Engineer: The target is the bacterial sulfur relay protein DsrC: MQIQSAIDLTTLDVDSEGYLTDATQWTPEIAREIARDAGIELTDKHVEVLQFLRERHFEGTPLTIRRVGKSGVVTIKEFYGLFPGGPLKVSSRIAGIPKPASCV

The starting nanobody, numbered sequentially like the target, is: EVQLVESGGGLVQAGGSLRLSCAASGFTVSDGEMYWYRQAPGKQRVVVASITDSGITAYSNSVKGRFTISRDNAKNTVYLQMNSLKPEDTAVYYCARAWWSSGKPSTHWGQGTQVTVSS

In silico complex, binder last:
Amino acid sequence: MQIQSAIDLTTLDVDSEGYLTDATQWTPEIAREIARDAGIELTDKHVEVLQFLRERHFEGTPLTIRRVGKSGVVTIKEFYGLFPGGPLKVSSRIAGIPKPASCV
Amino acid sequence: EVQLVESGGGLVQAGGSLRLSCAASGFTVSDGEMYWYRQAPGKQRVVVASITDSGITAYSNSVKGRFTISRDNAKNTVYLQMNSLKPEDTAVYYCARAWWSSGKPSTHWGQGTQVTVSS
């Protein structure tokens, strides 16, 4: 069986909203494919945000837009620019972590 | 040239322990995310454990509390300490390196090491 560089999203274990059901199965290649599906081409700054989110998730730190904006990784304005359409929801989906409990 | 060489696999009885090693060359193990995957017969390759460049670890639910990923930067080596082994842990274990360049991921795989857990 040939291993494809592009991941078929229909074979991933995602919920009905496209969030990965097991955050430990996430890989950078999966992140790129989810981002492409969301219309986002990842840059180094996107990757910095994704890594921040994943590290906070595995540490058990709750995420909010304000906490991301005060992280030193991105400002709130930059966060909205990188992940349009609800930046915490979009970025959490791409980072393969659970849907955020709050959009604030 | 990037190379990953796994070792430490073998046959072990249920309840036993093994320590897998992944010796890396061509890159520094702390410069990206390092993964242990496993592939059981007839199954897809899945992530078992990961460690980020800053040292944050993550584990699949099936191994959490039993397996520990670690790295020794001086030896450029990543380890998987596997305790309380069960027959369902039988698989080929792969070390993998993932890193980002200009927002694009790349992954390198080792050749794998067989772990067989007998009852």
């Amino acid at each position: 069986m040939q291993i494809q560089s592009a991941i078929d999203l229909t074979t991933l274990d995602v919920d009905s909203e496209g969030y990965l059901t097991d955050a430990t199965q996430w890989t950078p290649e999966i992140a790129r494919e989810i981002a492409r599906d969301a219309g986002i081409e990842l840059t180094d700054k996107h990757v910095e945000v994704l890594q921040f989110l994943r590290e906070r998730h595995f540490e058990g730190t709750p995420l909010t837009i304000r906490r991301v904006g005060k992280s030193g990784v991105v400002t709130i304005k930059e966060f909205y620019g990188l992940f349009p359409g609800g930046p915490l929801k979009v970025s959490s989906r791409i980072a393969g972590i659970p849907k955020p409990a709050s959009c604030v | 040239e990037v190379q990953l060489v796994e070792s430490g696999g073998g046959l072990v009885q249920a309840g036993g322990s093994l320590r897998l090693s992944c010796a890396a060359s061509g890159f520094t193990v702390s410069d990206g995310e390092m993964y242990w995957y496993r592939q059981a017969p007839g199954k897809q390759r899945v992530v078992v454990a990961s460690i980020t460049d800053s040292g944050i670890t993550a584990y699949s639910n099936s191994v959490k509390g039993r397996f520990t990923i670690s790295r020794d930067n001086a030896k450029n080596t990543v380890y998987l300490q596997m305790n309380s082994l069960k027959p369902e842990d039988t698989a080929v274990y792969y070390c993998a390196r993932a890193w980002w360049s200009s927002g694009k991921p790349s992954t390198h795989w080792g050749q794998g090491t067989q772990v067989t857990v007998s009852s």

All structures and binding outcomes here are computed, not measured.

What does E33Y do in the binder's CDR1?

Analyst: It is predicted to boost binding and is carried forward. Glu33 only grazes the target's Trp26, Pro28 and Gln51, whereas tyrosine packs against Trp26. An aromatic ring probably suits this nonpolar patch better than a carboxylate. Binder Ile56 loses its packing against target Glu55.

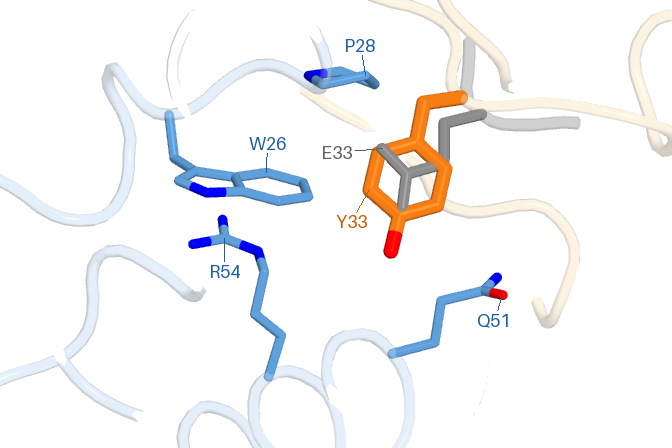
E33Y, with the old side chain gray, the new one orange, and target Trp26, Pro28, Gln51 and Arg54 blue. Dashes in these pictures mark polar contacts in a single prediction; the text goes by what most predictions agree on, which may be fewer bonds.

Engineer: What about S102T in CDR3?

Analyst: It is inferior by the score, so serine stays. Threonine turns a glancing contact with target Asp44 into a backbone hydrogen bond, and binder Ile56 returns to target Glu55. These gains do not explain the decline.

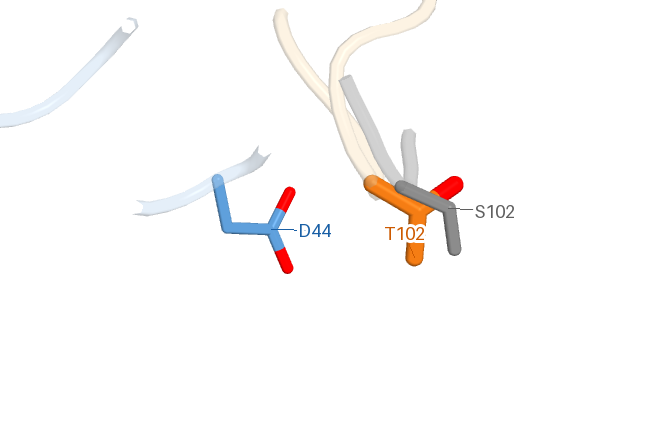
S102T beside target Asp44.

Engineer: And P105Y, in the same loop?

Analyst: That is a far poorer predicted binder and is dropped. Pro105 rests against the target's Pro28, Glu29 and Arg32, while the tyrosine variant cannot be placed reliably. Proline's compact shape or backbone rigidity may be needed here.

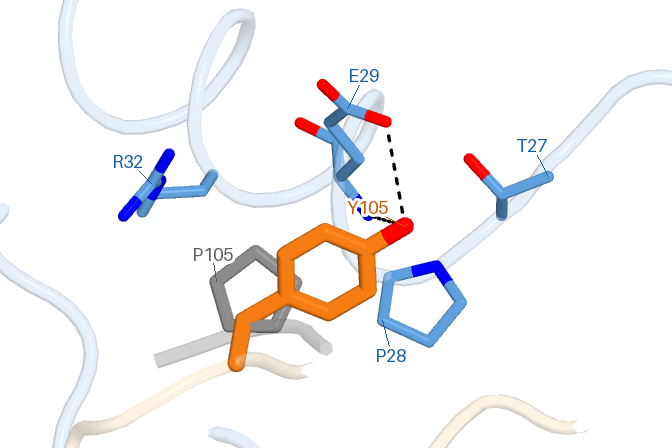
P105Y with target Thr27, Pro28, Glu29 and Arg32.

Engineer: How does A58F+P105F fare?

Analyst: It is computed to be strongly unfavorable, and neither replacement is kept. Binder Ala58 in CDR2 contacts the target's Thr24 and Phe58, but the variant has no dependable binding arrangement. Losing the proline is a plausible cause, though this trial cannot separate the two changes.

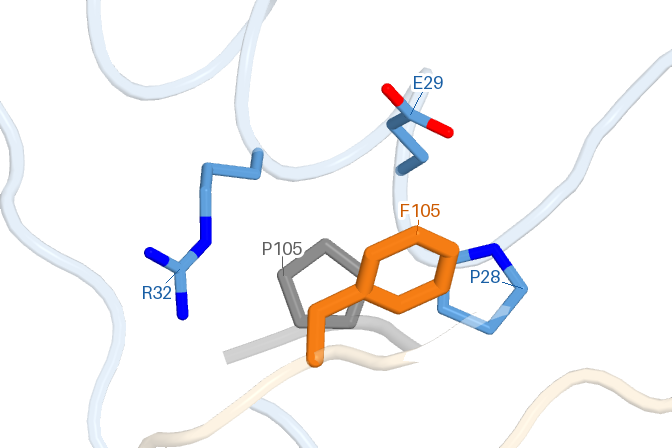
P105F with target Pro28, Glu29 and Arg32.

Engineer: What happens with W100F in CDR3?

Analyst: It is superior by the score and joins E33Y in the best design so far. Both rings pack against the target's Trp26, Pro28, Ala31, Leu42 and Val47, a hydrophobic pocket. The smaller ring may let its neighbors settle: binder Trp99 gains packing with target Trp26 and Val47, and binder Tyr33 hydrogen-bonds to target Arg54. Meanwhile, binder Ala58 leaves target Phe58, and binder Thr107 loses its hydrogen bond to target Glu29.

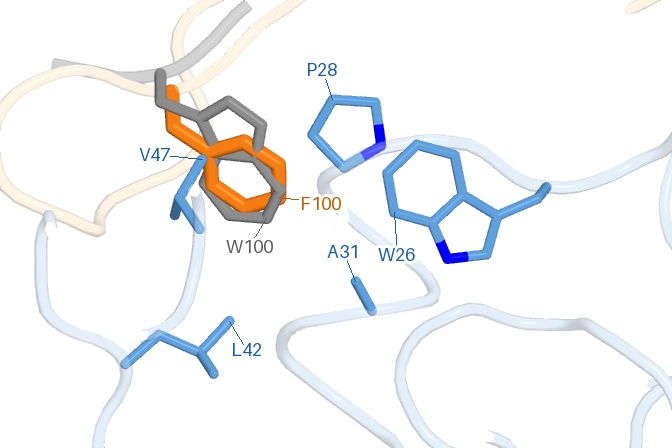
W100F among target Trp26, Pro28, Ala31, Leu42 and Val47.

Engineer: And T52S in CDR2?

Analyst: Predicted binding is essentially unchanged, so threonine stays. Neither residue holds a steady contact. The binder's Ser54, Ala58 and Tyr59 gain contacts with target Glu55, Phe58 and Thr24, respectively, without net benefit.

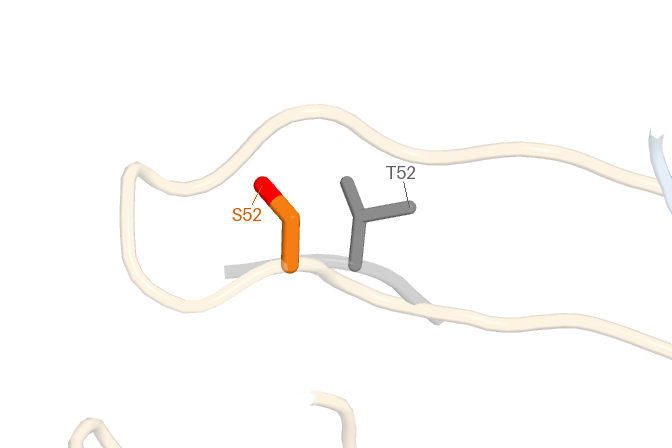
T52S, with no target residue near enough to draw.

Engineer: What does D53T+W99V do?

Analyst: It is predicted to diminish binding sharply and is discarded. Binder Asp53 hydrogen-bonds to target Gln51 but sits near the like charge of target Glu55; threonine removes both the bond and the repulsion. Binder Trp99 covers target Trp26, Val47 and Gln51, whereas valine merely brushes Pro28. Losing the bond, the packing or both could outweigh the charge relief.

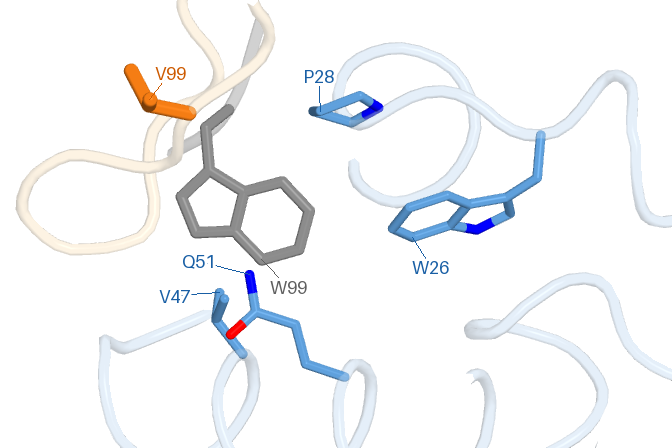
W99V with target Trp26, Pro28, Val47 and Gln51.

Engineer: How about S106F in CDR3?

Analyst: This is a better predicted binder and becomes the best design so far. The contacts do not show why, as neither residue steadily touches the target. The binder's Tyr33, Ile56 and Trp99 even lose interactions with target Arg54, Phe58 and Trp26, respectively.

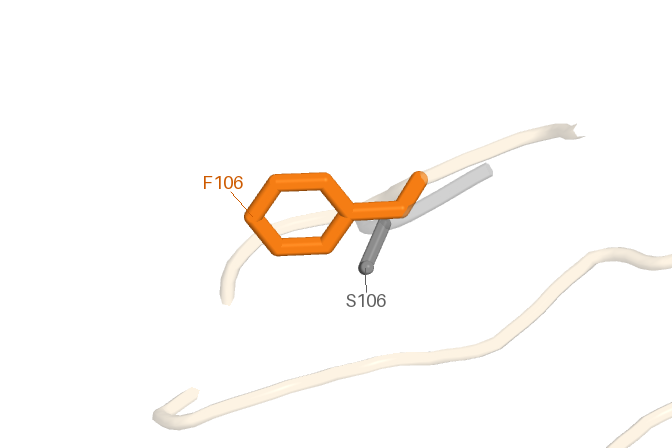
S106F, with no target residue near enough to draw.

Engineer: What comes of F100Y?

Analyst: It is far inferior by the score, so phenylalanine stays. Phe100 nestles against the target's Trp26, Pro28 and Val47, whereas the variant's placement is uncertain. Tyrosine adds only a hydroxyl, which may be costly to bury among nonpolar side chains.

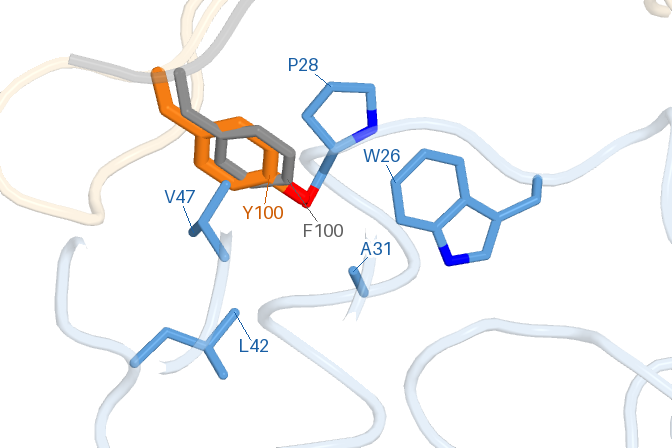
F100Y among target Trp26, Pro28, Ala31, Leu42 and Val47.

Engineer: And F100W?

Analyst: Restoring tryptophan is computed to be unfavorable and is not adopted. It keeps phenylalanine's partners and adds target Ala31 and Leu42, while binder Ile56 regains target Phe58. Fit in this pocket apparently matters more than touching additional residues.

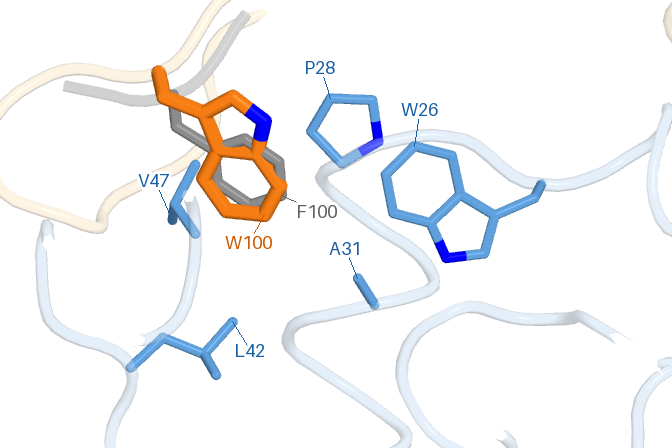
F100W among target Trp26, Pro28, Ala31, Leu42 and Val47.

Engineer: What about Y33R+G103I?

Analyst: The pair gives a much poorer predicted binder and is dropped. Tyr33 lies against target Trp26 and Pro28, and Gly103 in CDR3 skims target Leu42, Thr43, Asp44 and Val47. No reliable pose emerges for the variant. Charge on a nonpolar patch or bulk in place of glycine could each be responsible.

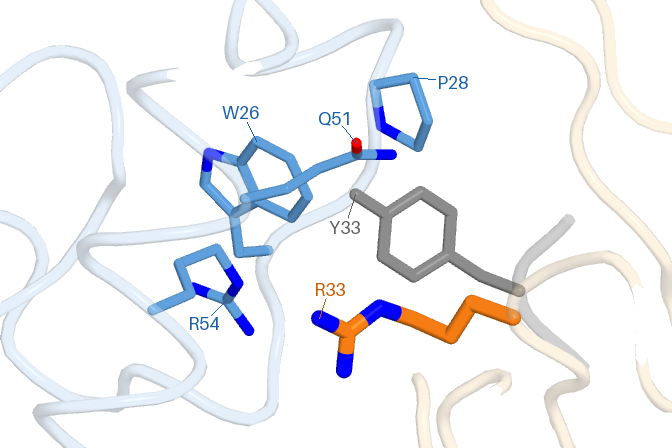
Y33R with target Trp26, Pro28, Gln51 and Arg54.

Engineer: How does P105Q fare?

Analyst: It is predicted to diminish binding greatly, so proline remains. The variant cannot be positioned with confidence. Since flexible, polar glutamine fares poorly just as tyrosine does, proline's own shape probably matters against the target's Pro28, Glu29 and Arg32.

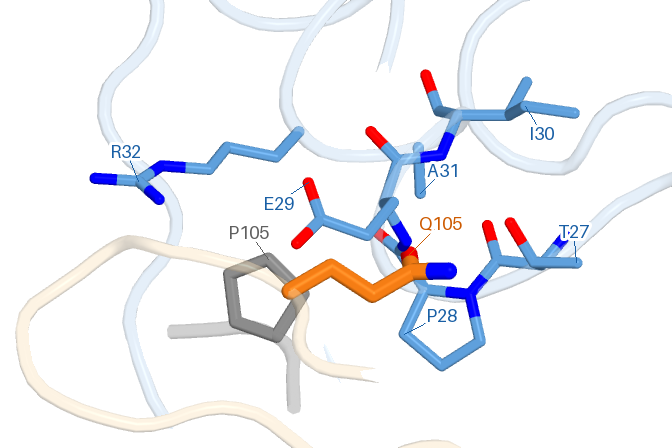
P105Q laid onto the earlier design's pose, with target residues including Pro28, Glu29 and Arg32.

Engineer: And S102N?

Analyst: The two are about level by the score, and serine is retained. Both make a backbone hydrogen bond to target Asp44. The poorer result with threonine might reflect its branching near the backbone, which asparagine lacks.

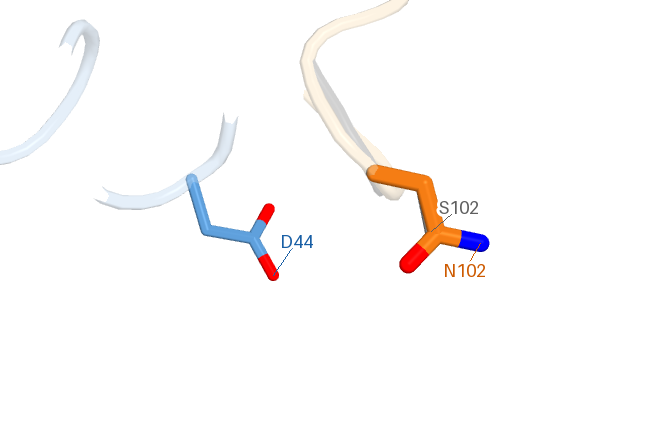
S102N beside target Asp44.

Engineer: What does Y33L+S54N do?

Analyst: It is computed to be highly unfavorable and is set aside. Binder Tyr33 packs against target Trp26 and Pro28, and binder Ser54 in CDR2 hydrogen-bonds to target Glu55. The variant has no trustworthy pose. Losing the ring or disturbing that bond might be to blame.

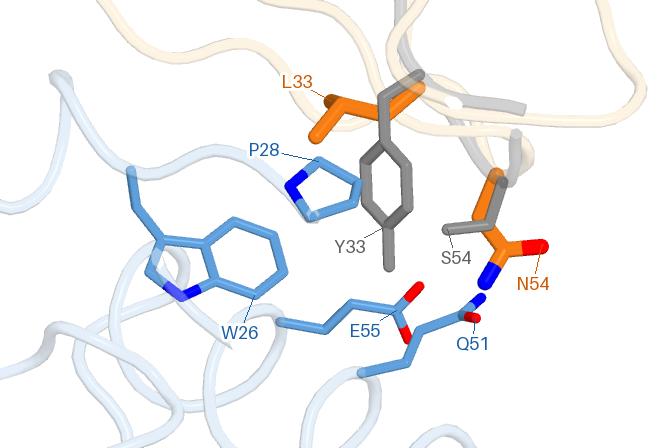
Y33L+S54N laid onto the earlier design's pose, with target Trp26, Pro28, Gln51 and Glu55.

Engineer: How about A98G in CDR3?

Analyst: It is a poorer predicted binder, so alanine stays. Alanine's methyl group rests on target Pro28, which glycine hardly reaches. Lost packing or added flexibility may explain this, even though binder Ile56 picks up target Phe58.

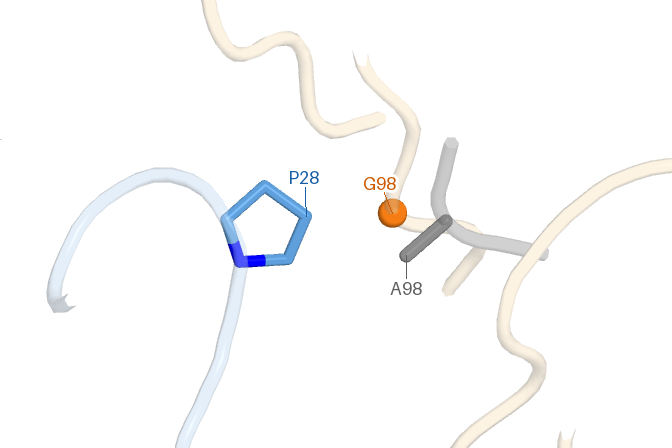
A98G beside target Pro28.

Engineer: What happens with T52Y+A58V?

Analyst: Together they are predicted to boost binding, and both are carried forward. Where Thr52 has no stable contact, tyrosine reaches a target helix, hydrogen-bonding to Arg54 and packing against Arg54 and Glu55. Binder Val58 keeps alanine's contact with target Phe58 and adds Thr24. Either or both may help by filling space.

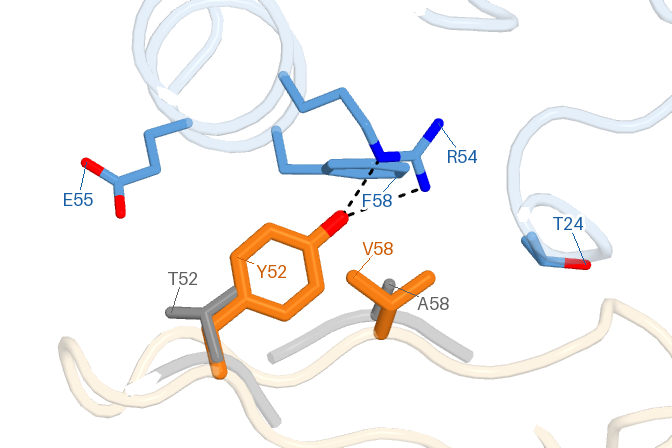
T52Y+A58V with target Thr24, Arg54, Glu55 and Phe58.

Engineer: And Y33F?

Analyst: It is computed to be roughly neutral, so tyrosine stays. Phenylalanine keeps the packing against target Trp26 and Pro28 and adds Gln51, while binder Gly103 gains a backbone hydrogen bond to target Asp44. The ring seems to matter more than the hydroxyl.

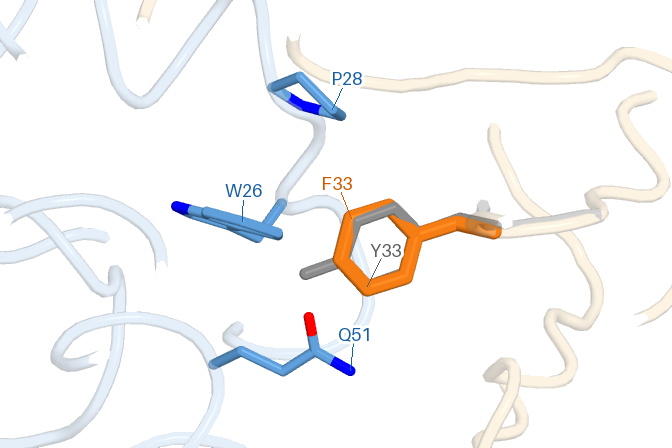
Y33F with target Trp26, Pro28 and Gln51.

Engineer: Which design is best overall?

Analyst: The one carrying E33Y+T52Y+A58V+W100F+S106F. It is a far better predicted binder than the start, with a confidently modeled interface: EVQLVESGGGLVQAGGSLRLSCAASGFTVSDGYMYWYRQAPGKQRVVVASIYDSGITVYSNSVKGRFTISRDNAKNTVYLQMNSLKPEDTAVYYCARAWFSSGKPFTHWGQGTQVTVSS

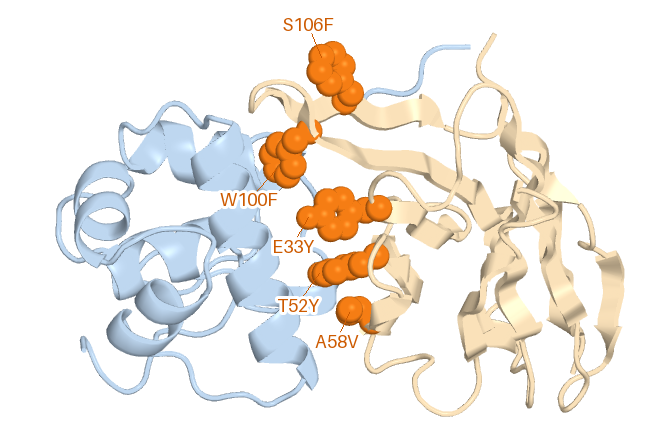
The final complex, with the target pale blue, the binder pale orange, and side chains that differ from the start as orange spheres.

Engineer: What does this target want from a binder?

Analyst: The predictions favor well-fitted nonpolar side chains around the target's Trp26 and Pro28. On the binder, that means tyrosine or phenylalanine at 33, alanine at 98, phenylalanine at 100 and proline at 105. In CDR2 they favor Tyr52 and Val58 as a pair, covering target Arg54, Glu55, Phe58 and Thr24. Binder Phe106 is also preferred, for no evident structural reason.

Modeled hydrogen bonds surround this core, linking the binder's Tyr35, Val47, Asp53, Ser54, Ser102 and Thr107 to the target's Trp26, Gln25, Gln51, Glu55, Asp44 and Glu29, respectively, some through the backbone.

The predictions argue against replacing binder Pro105, and against tyrosine or tryptophan at 100, glycine at 98 and threonine at 102. They also strongly disfavor D53T+W99V, Y33R+G103I and Y33L+S54N, although each replacement's share in those pairs is unresolved.